Interviewer: The target is a thioesterase from Alphaproteobacteria, with this sequence: MSDMRETFRGIVLPGQCDHFGHLNVRYYAHFFDDGAFHLWSLFGYSLRDMRAQGFHTVVAHTATDYLRELIAGDLFVIRGAFIHLGTKSVRYRQEMWHADTGDLHARQEGVEVFFDPDTRAARALPDAVRATIAPHVVRSPAGQNN

The starting design is an 86-residue minibinder: GRRVYVIDLPESLKGLEVEVDADGSTVTVEYERAEISFYESHRFTHDKPVDVESVTAEVDADMILYVDLRTTDGEPGSVSLLLNIN

Computed backbone of the complex, before any changes:
Amino acid sequence: MSDMRETFRGIVLPGQCDHFGHLNVRYYAHFFDDGAFHLWSLFGYSLRDMRAQGFHTVVAHTATDYLRELIAGDLFVIRGAFIHLGTKSVRYRQEMWHADTGDLHARQEGVEVFFDPDTRAARALPDAVRATIAPHVVRSPAGQNN
Amino acid sequence: GRRVYVIDLPESLKGLEVEVDADGSTVTVEYERAEISFYESHRFTHDKPVDVESVTAEVDADMILYVDLRTTDGEPGSVSLLLNIN
Repeated sequence: MSDMRETFRGIVLPGQCDHFGHLNVRYYAHFFDDGAFHLWSLFGYSLRDMRAQGFHTVVAHTATDYLRELIAGDLFVIRGAFIHLGTKSVRYRQEMWHADTGDLHARQEGVEVFFDPDTRAARALPDAVRATIAPHVVRSPAGQNN
Repeated sequence: GRRVYVIDLPESLKGLEVEVDADGSTVTVEYERAEISFYESHRFTHDKPVDVESVTAEVDADMILYVDLRTTDGEPGSVSLLLNIN
């Protein structure tokens, strides 16, 4: 967690909760999506930047753990990091923390694959992207839980 | 306590499965987006075992999945529901 970067902050609103008063899964997904775009942007790769440089990414896989419910009025922080660089893909991790209690409420891992929009084929990470991100890759949480 | 999870499903999917995992307290929802080979997994962890006989999973006409369950003080168990969509 300490090497992760803050990518998003928010507050749970009543309209985002189910009838049991808990933040709905669709809003966890929404906030994690916001966080992932901000993570890329922190490294200089917003969607605008990617388009200007002639590549796109697509999400191939996500796995989200919902560990503790959030309720209306709860403040949350999302932190994220890239955790692995493949030849044609990156893996990222995001964590949603309660801002006041410091408890971990949810976490997500995702895999994005790089695509050349002209050929519509998967491609290797651009050299510049790899060089920018590689020094900041955070080791897998599995190694931390040994 | 009762839990209801509401999940927006992609318009086209395959392999939709809802499972109470072997630990008895984690519910996993998994599916593939049929057109792009994209897999999504949602795991809901509870502080008590899931009552496996209480688990229902329904998909409405708008492709919204409702997973309804109760936790219990009783023995943990497991169940797997494979949902046929379209």

Designer: Every structure and binding outcome here is computed, not measured.

Interviewer: Following D8N, in the binder's first strand, how does predicted binding compare with the starting design?

Designer: It is predicted to bind worse. Binder D8 lies against target R26 and forms a salt bridge with it, while the variant cannot be placed reliably. Asparagine is similar in size but neutral, which suggests that the charge matters. D8 stays.

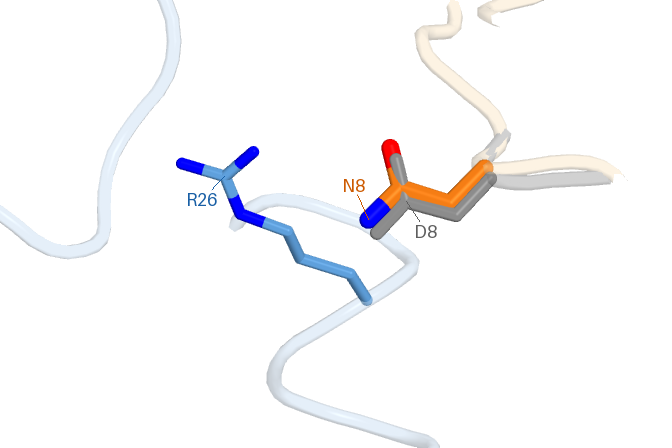
Binder change D8N near target R26, with the old side chain gray, the new one orange and target residues blue. Only one of the repeated predictions is pictured each time, with dashes for its possible hydrogen bonds; the text goes by what most predictions agree on, which may be fewer bonds.

Interviewer: Imagine a variant that differs only by E40R, in the fourth strand. How would its affinity compare?

Designer: Lower predicted affinity, so E40 stays. Binder E40 only grazes target T62, and the variant has no dependable pose, so the contacts explain little. The reversed charge or the added bulk may be responsible.

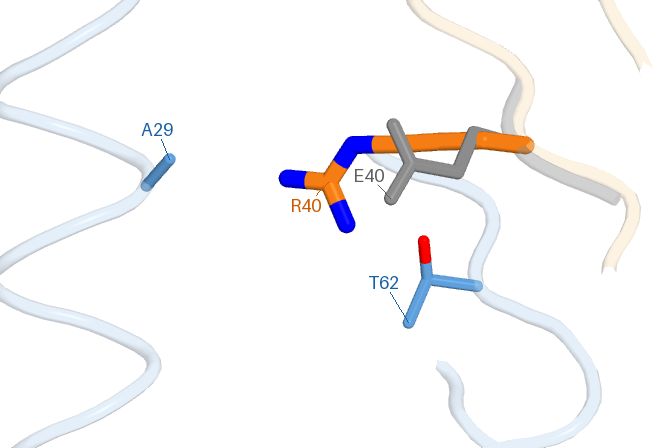
Binder change E40R, overlaid on the earlier pose, with target A29 and T62.

Interviewer: Do F38L and Y39L together reduce affinity?

Designer: Yes, they reduce predicted affinity, and neither is kept. Binder F38 rests against target V59 through T62. Binder Y39 pairs its backbone with target A60 and T62, as neighboring strands do in a sheet. With two leucines, no clear binding arrangement emerges. Losing the aromatic rings may weaken packing around that pairing, though I cannot separate the two changes.

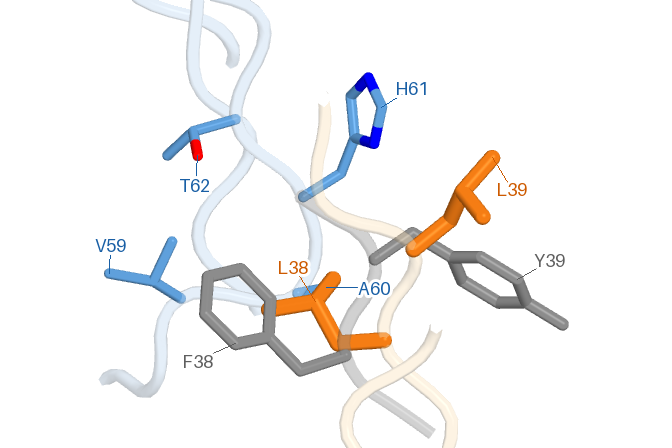
Binder changes F38L and Y39L, overlaid on the earlier pose, with target V59 through T62.

Interviewer: Following V6T in the first strand and S41R in the fourth, how does the binder compare?

Designer: It is predicted to bind far better, and becomes the best design so far. Binder V6 only brushes target N24 and V25, whereas the similarly sized T6 hydrogen-bonds to N24. Binder R41 keeps serine's backbone bonds to target T62 and T64 and its contact with A63. Elsewhere, binder E40 gains a hydrogen bond to target T62, while binder D8 and F38 lose some packing. The new polar contacts may help, but neither change can take the credit alone.

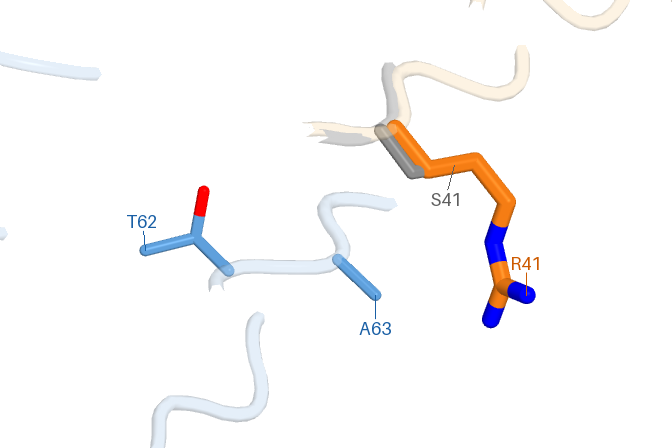
Binder change S41R with target T62 and A63.

Interviewer: Imagine adding F38R and H42Y, both in the fourth strand, to that design. How would affinity compare?

Designer: Lower computed affinity, so both are dropped. Binder R38 touches target V59 and A60 as phenylalanine does. Binder Y42 contacts target V25 and Y66, but lacks histidine's hydrogen bond to Y66. Binder R41 gains a hydrogen bond to the backbone of target N146, while binder Y39, E40 and T45 lose contacts with target H61, T62 and L67, respectively. Those losses, or a charge beside nonpolar side chains, could account for the result.

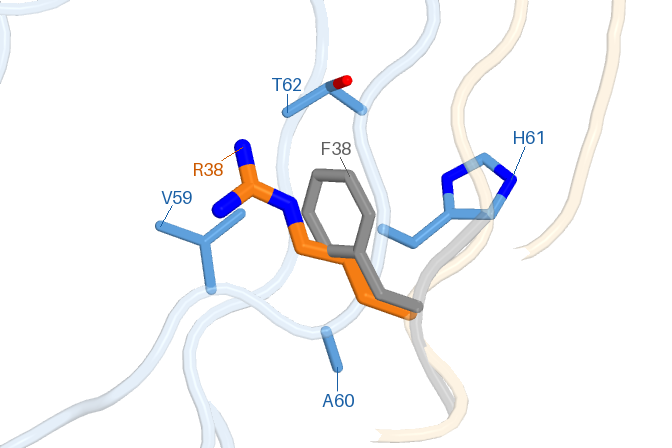
Binder change F38R with target V59 through T62.

Interviewer: Do L16G, in the second strand, and R43S, in the fourth, reduce affinity?

Designer: No, they raise predicted affinity greatly, and both carry forward. Binder position 16 has no lasting target contact either way. Binder S43 keeps the backbone bonds to target T64 and Y66 but gives up arginine's contact with target D65, which now forms a salt bridge with binder R41. Binder F38 and T45 lose some packing. Perhaps the shorter side chain makes room for R41, although a contribution from L16G remains possible.

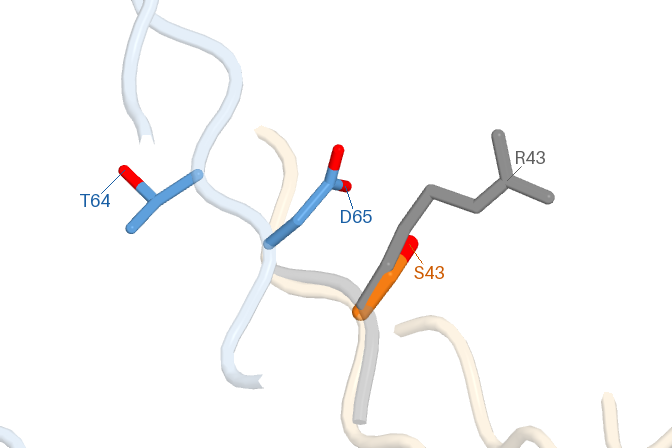
Binder change R43S with target T64 and D65.

Interviewer: Following I7L and D8Y in the first strand, how does binding compare with the best design so far?

Designer: The variant is predicted to bind worse and is set aside. Binder L7 sits more fully against target V25 than isoleucine does. Binder Y8 lies against target R26 and hydrogen-bonds to it, but the salt bridge is gone. The added packing seems not to make up for the lost charge pair.

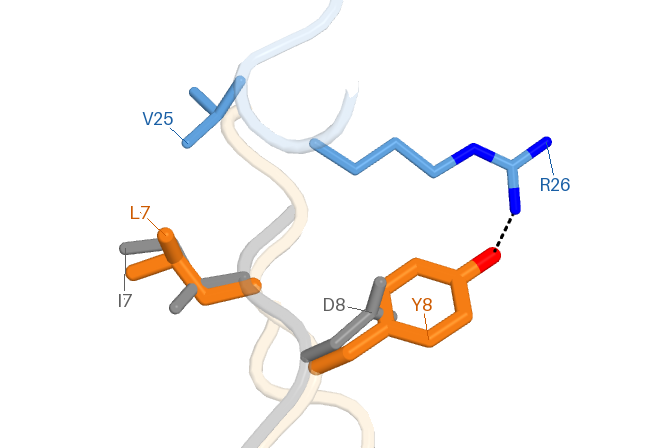
Binder changes I7L and D8Y with target V25 and R26.

Interviewer: Suppose the only change is R41P. How would affinity compare?

Designer: Far lower predicted affinity, with no trustworthy pose, so R41 stays. Binder R41 supplies backbone bonds to target T62 and T64, contact with A63 and the salt bridge to D65. Proline lacks both the charge and the backbone amide hydrogen, and fits strands poorly, so it probably disrupts the pairing itself.

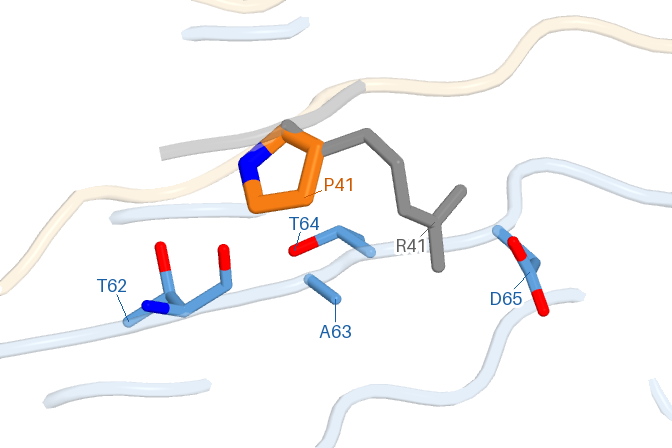
Binder change R41P, overlaid on the earlier pose, with target T62 through D65.

Interviewer: Do H42E and the seventh-strand change L82H reduce affinity?

Designer: Yes, predicted affinity falls sharply, and neither is kept. Binder H42 leans on target Y66 and hydrogen-bonds to it, while binder L82 has no consistent target contact. The variant's placement is uncertain. Glutamate may be a poor substitute for the ring, or L82H may disturb the binder's own fold.

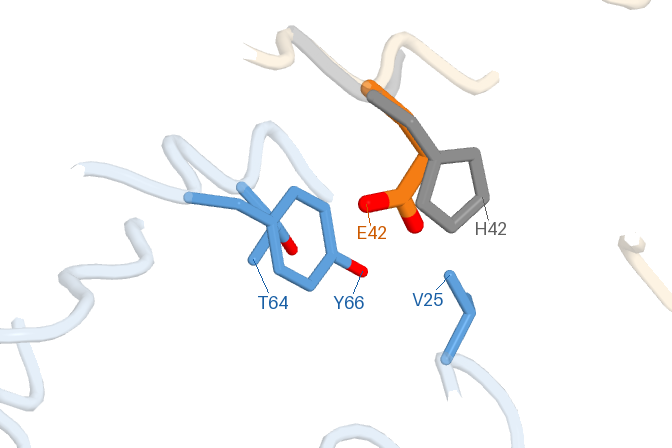
Binder change H42E, overlaid on the earlier pose, with target V25, T64 and Y66.

Interviewer: Following D8Y with F38T, how does the binder compare?

Designer: It is predicted to bind far worse, without a reliable pose, so both are dropped. Tyrosine again removes the charge that pairs with target R26. Binder F38 now only skims target A60, so its direct contacts offer little explanation for the size of the fall. Its ring might instead support the binder's structure.

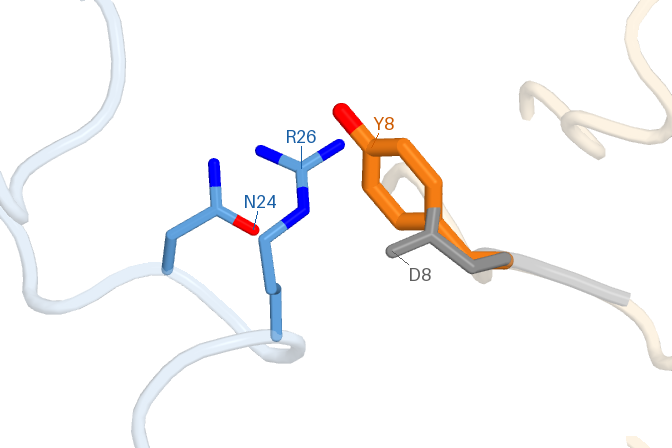
Binder change D8Y, overlaid on the earlier pose, with target N24 and R26.

Interviewer: Imagine swapping neighboring charges with E40R and R41E. How would affinity compare?

Designer: Far lower computed affinity, and the swap is not kept. The complex is too uncertain to show new contacts, but an acid replaces the arginine that pairs with target D65, so repulsion is plausible. E40R, unfavorable alone in the starting design, may contribute too. Adjacent side chains point to opposite faces of a strand, so preserving net charge does not preserve what the target meets.

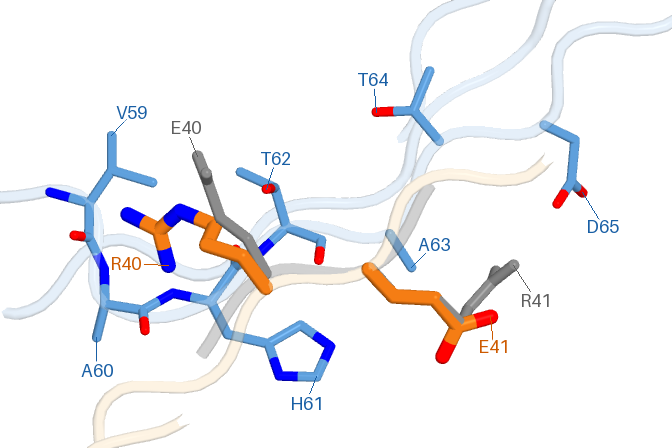
Binder changes E40R and R41E, overlaid on the earlier pose, with target V59 through D65.

Interviewer: Does V4I, in the first strand, reduce affinity?

Designer: No, it leaves predicted affinity about as it is, and V4 stays. Both side chains rest against target F20. That hydrophobic contact appears to tolerate an extra carbon without benefiting from it.

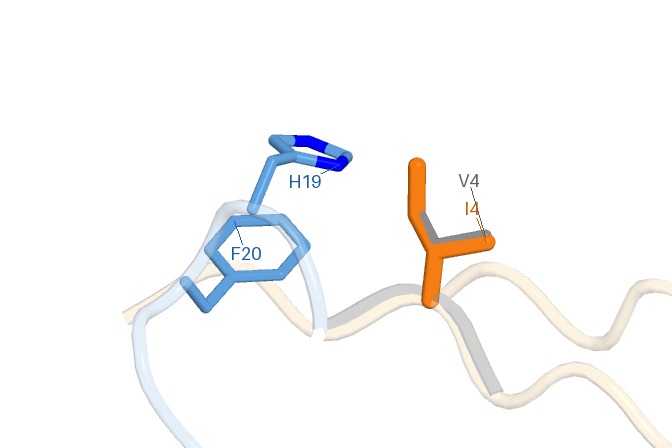
Binder change V4I with target H19 and F20.

Interviewer: Following R41L and F44I in the fourth strand, how does binding compare?

Designer: The variant is expected to bind far worse, and neither change is retained. Leucine cannot reproduce binder R41's salt bridge to target D65, and isoleucine lacks the broad ring that binder F44 sets against target V25 and Y66. Either loss could matter, and there is no convincing pose to distinguish them.

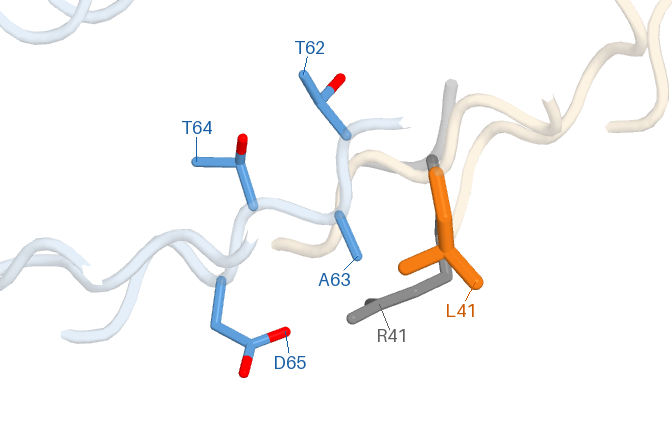
Binder change R41L, overlaid on the earlier pose, with target T62 through D65.

Interviewer: Picture the best design so far with Y39Q and F44V. How would its affinity compare?

Designer: Far lower predicted affinity, so both are discarded. Binder Q39 keeps the backbone bonds to target A60 and T62 but loses tyrosine's packing against H61. Binder V44 still reaches target Y66 but no longer V25, which binder I7 now contacts. This suggests that strand pairing needs support from at least one of these aromatic side chains.

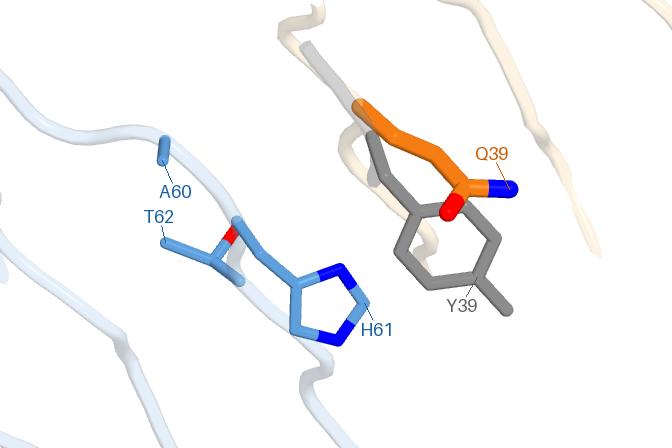
Binder change Y39Q with target A60, H61 and T62.

Interviewer: Does S37N, in the loop before the fourth strand, reduce affinity?

Designer: No, it raises predicted affinity, giving a new best design so far. Binder S37 makes only slight contact with target A60, while N37 hydrogen-bonds to target H61. The longer amide side chain probably reaches a partner that serine cannot.

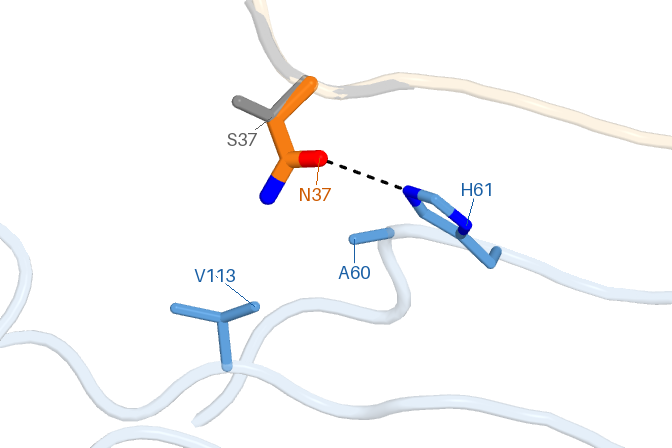
Binder change S37N with target A60, H61 and V113.

Interviewer: Following F44Y, how does the binder compare with that design?

Designer: It is predicted to bind far worse, so F44 stays. Both rings contact target V25 and Y66, and the loss elsewhere is binder R3's packing against target H22. These contacts do not explain such a large effect. The added hydroxyl may be poorly accommodated in a largely nonpolar spot.

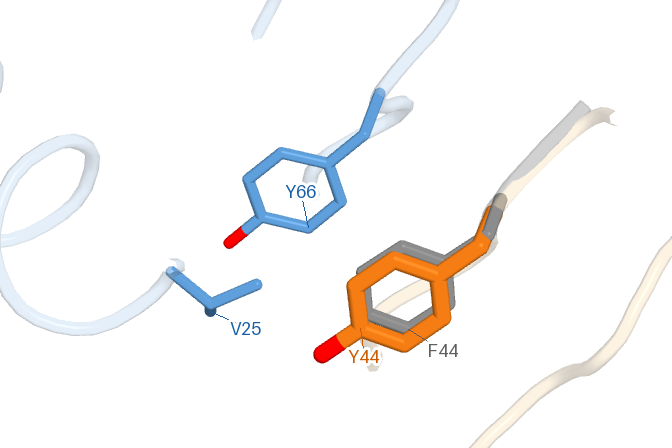
Binder change F44Y with target V25 and Y66.

Interviewer: Which design comes out best overall?

Designer: The one carrying V6T, L16G, S37N, S41R and R43S. It has a confidently modelled interface and is predicted to bind far better than the start. Its sequence is: GRRVYTIDLPESLKGGEVEVDADGSTVTVEYERAEINFYERHSFTHDKPVDVESVTAEVDADMILYVDLRTTDGEPGSVSLLLNIN

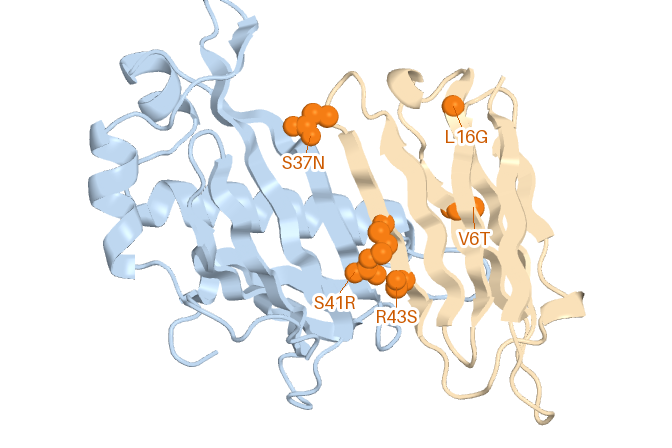
The whole final complex, with the target pale blue, the binder pale orange and side chains that differ from the start as orange spheres.

Interviewer: What does this target want from a binder?

Designer: The predictions favor a strand whose backbone, at binder positions 39, 41, 43 and 45, pairs with target A60, T62, T64 and Y66. Along it, they favor arginine at 41 for target D65, a small serine at 43, histidine at 42 for target Y66, and phenylalanine at 44 against target V25 and Y66. Binder N37 and Y39 meet target H61 with a hydrogen bond and aromatic packing, respectively.

On the first strand, they favor aspartate at 8 for target R26 and valine or isoleucine at 4 for target F20. Threonine at 6 may help near target N24, though its hydrogen bond is not among the final design's contacts.

They disfavor removing the charge at binder position 8, arginine at 40, proline at 41 and even tyrosine at 44. Variants that replace the rings at 38, 39 or 42, or put glutamate or leucine at 41, also fare worse. Those results, like the preferences at 6 and 43 and the gain with arginine at 41, come from paired changes, so each residue's share is less certain.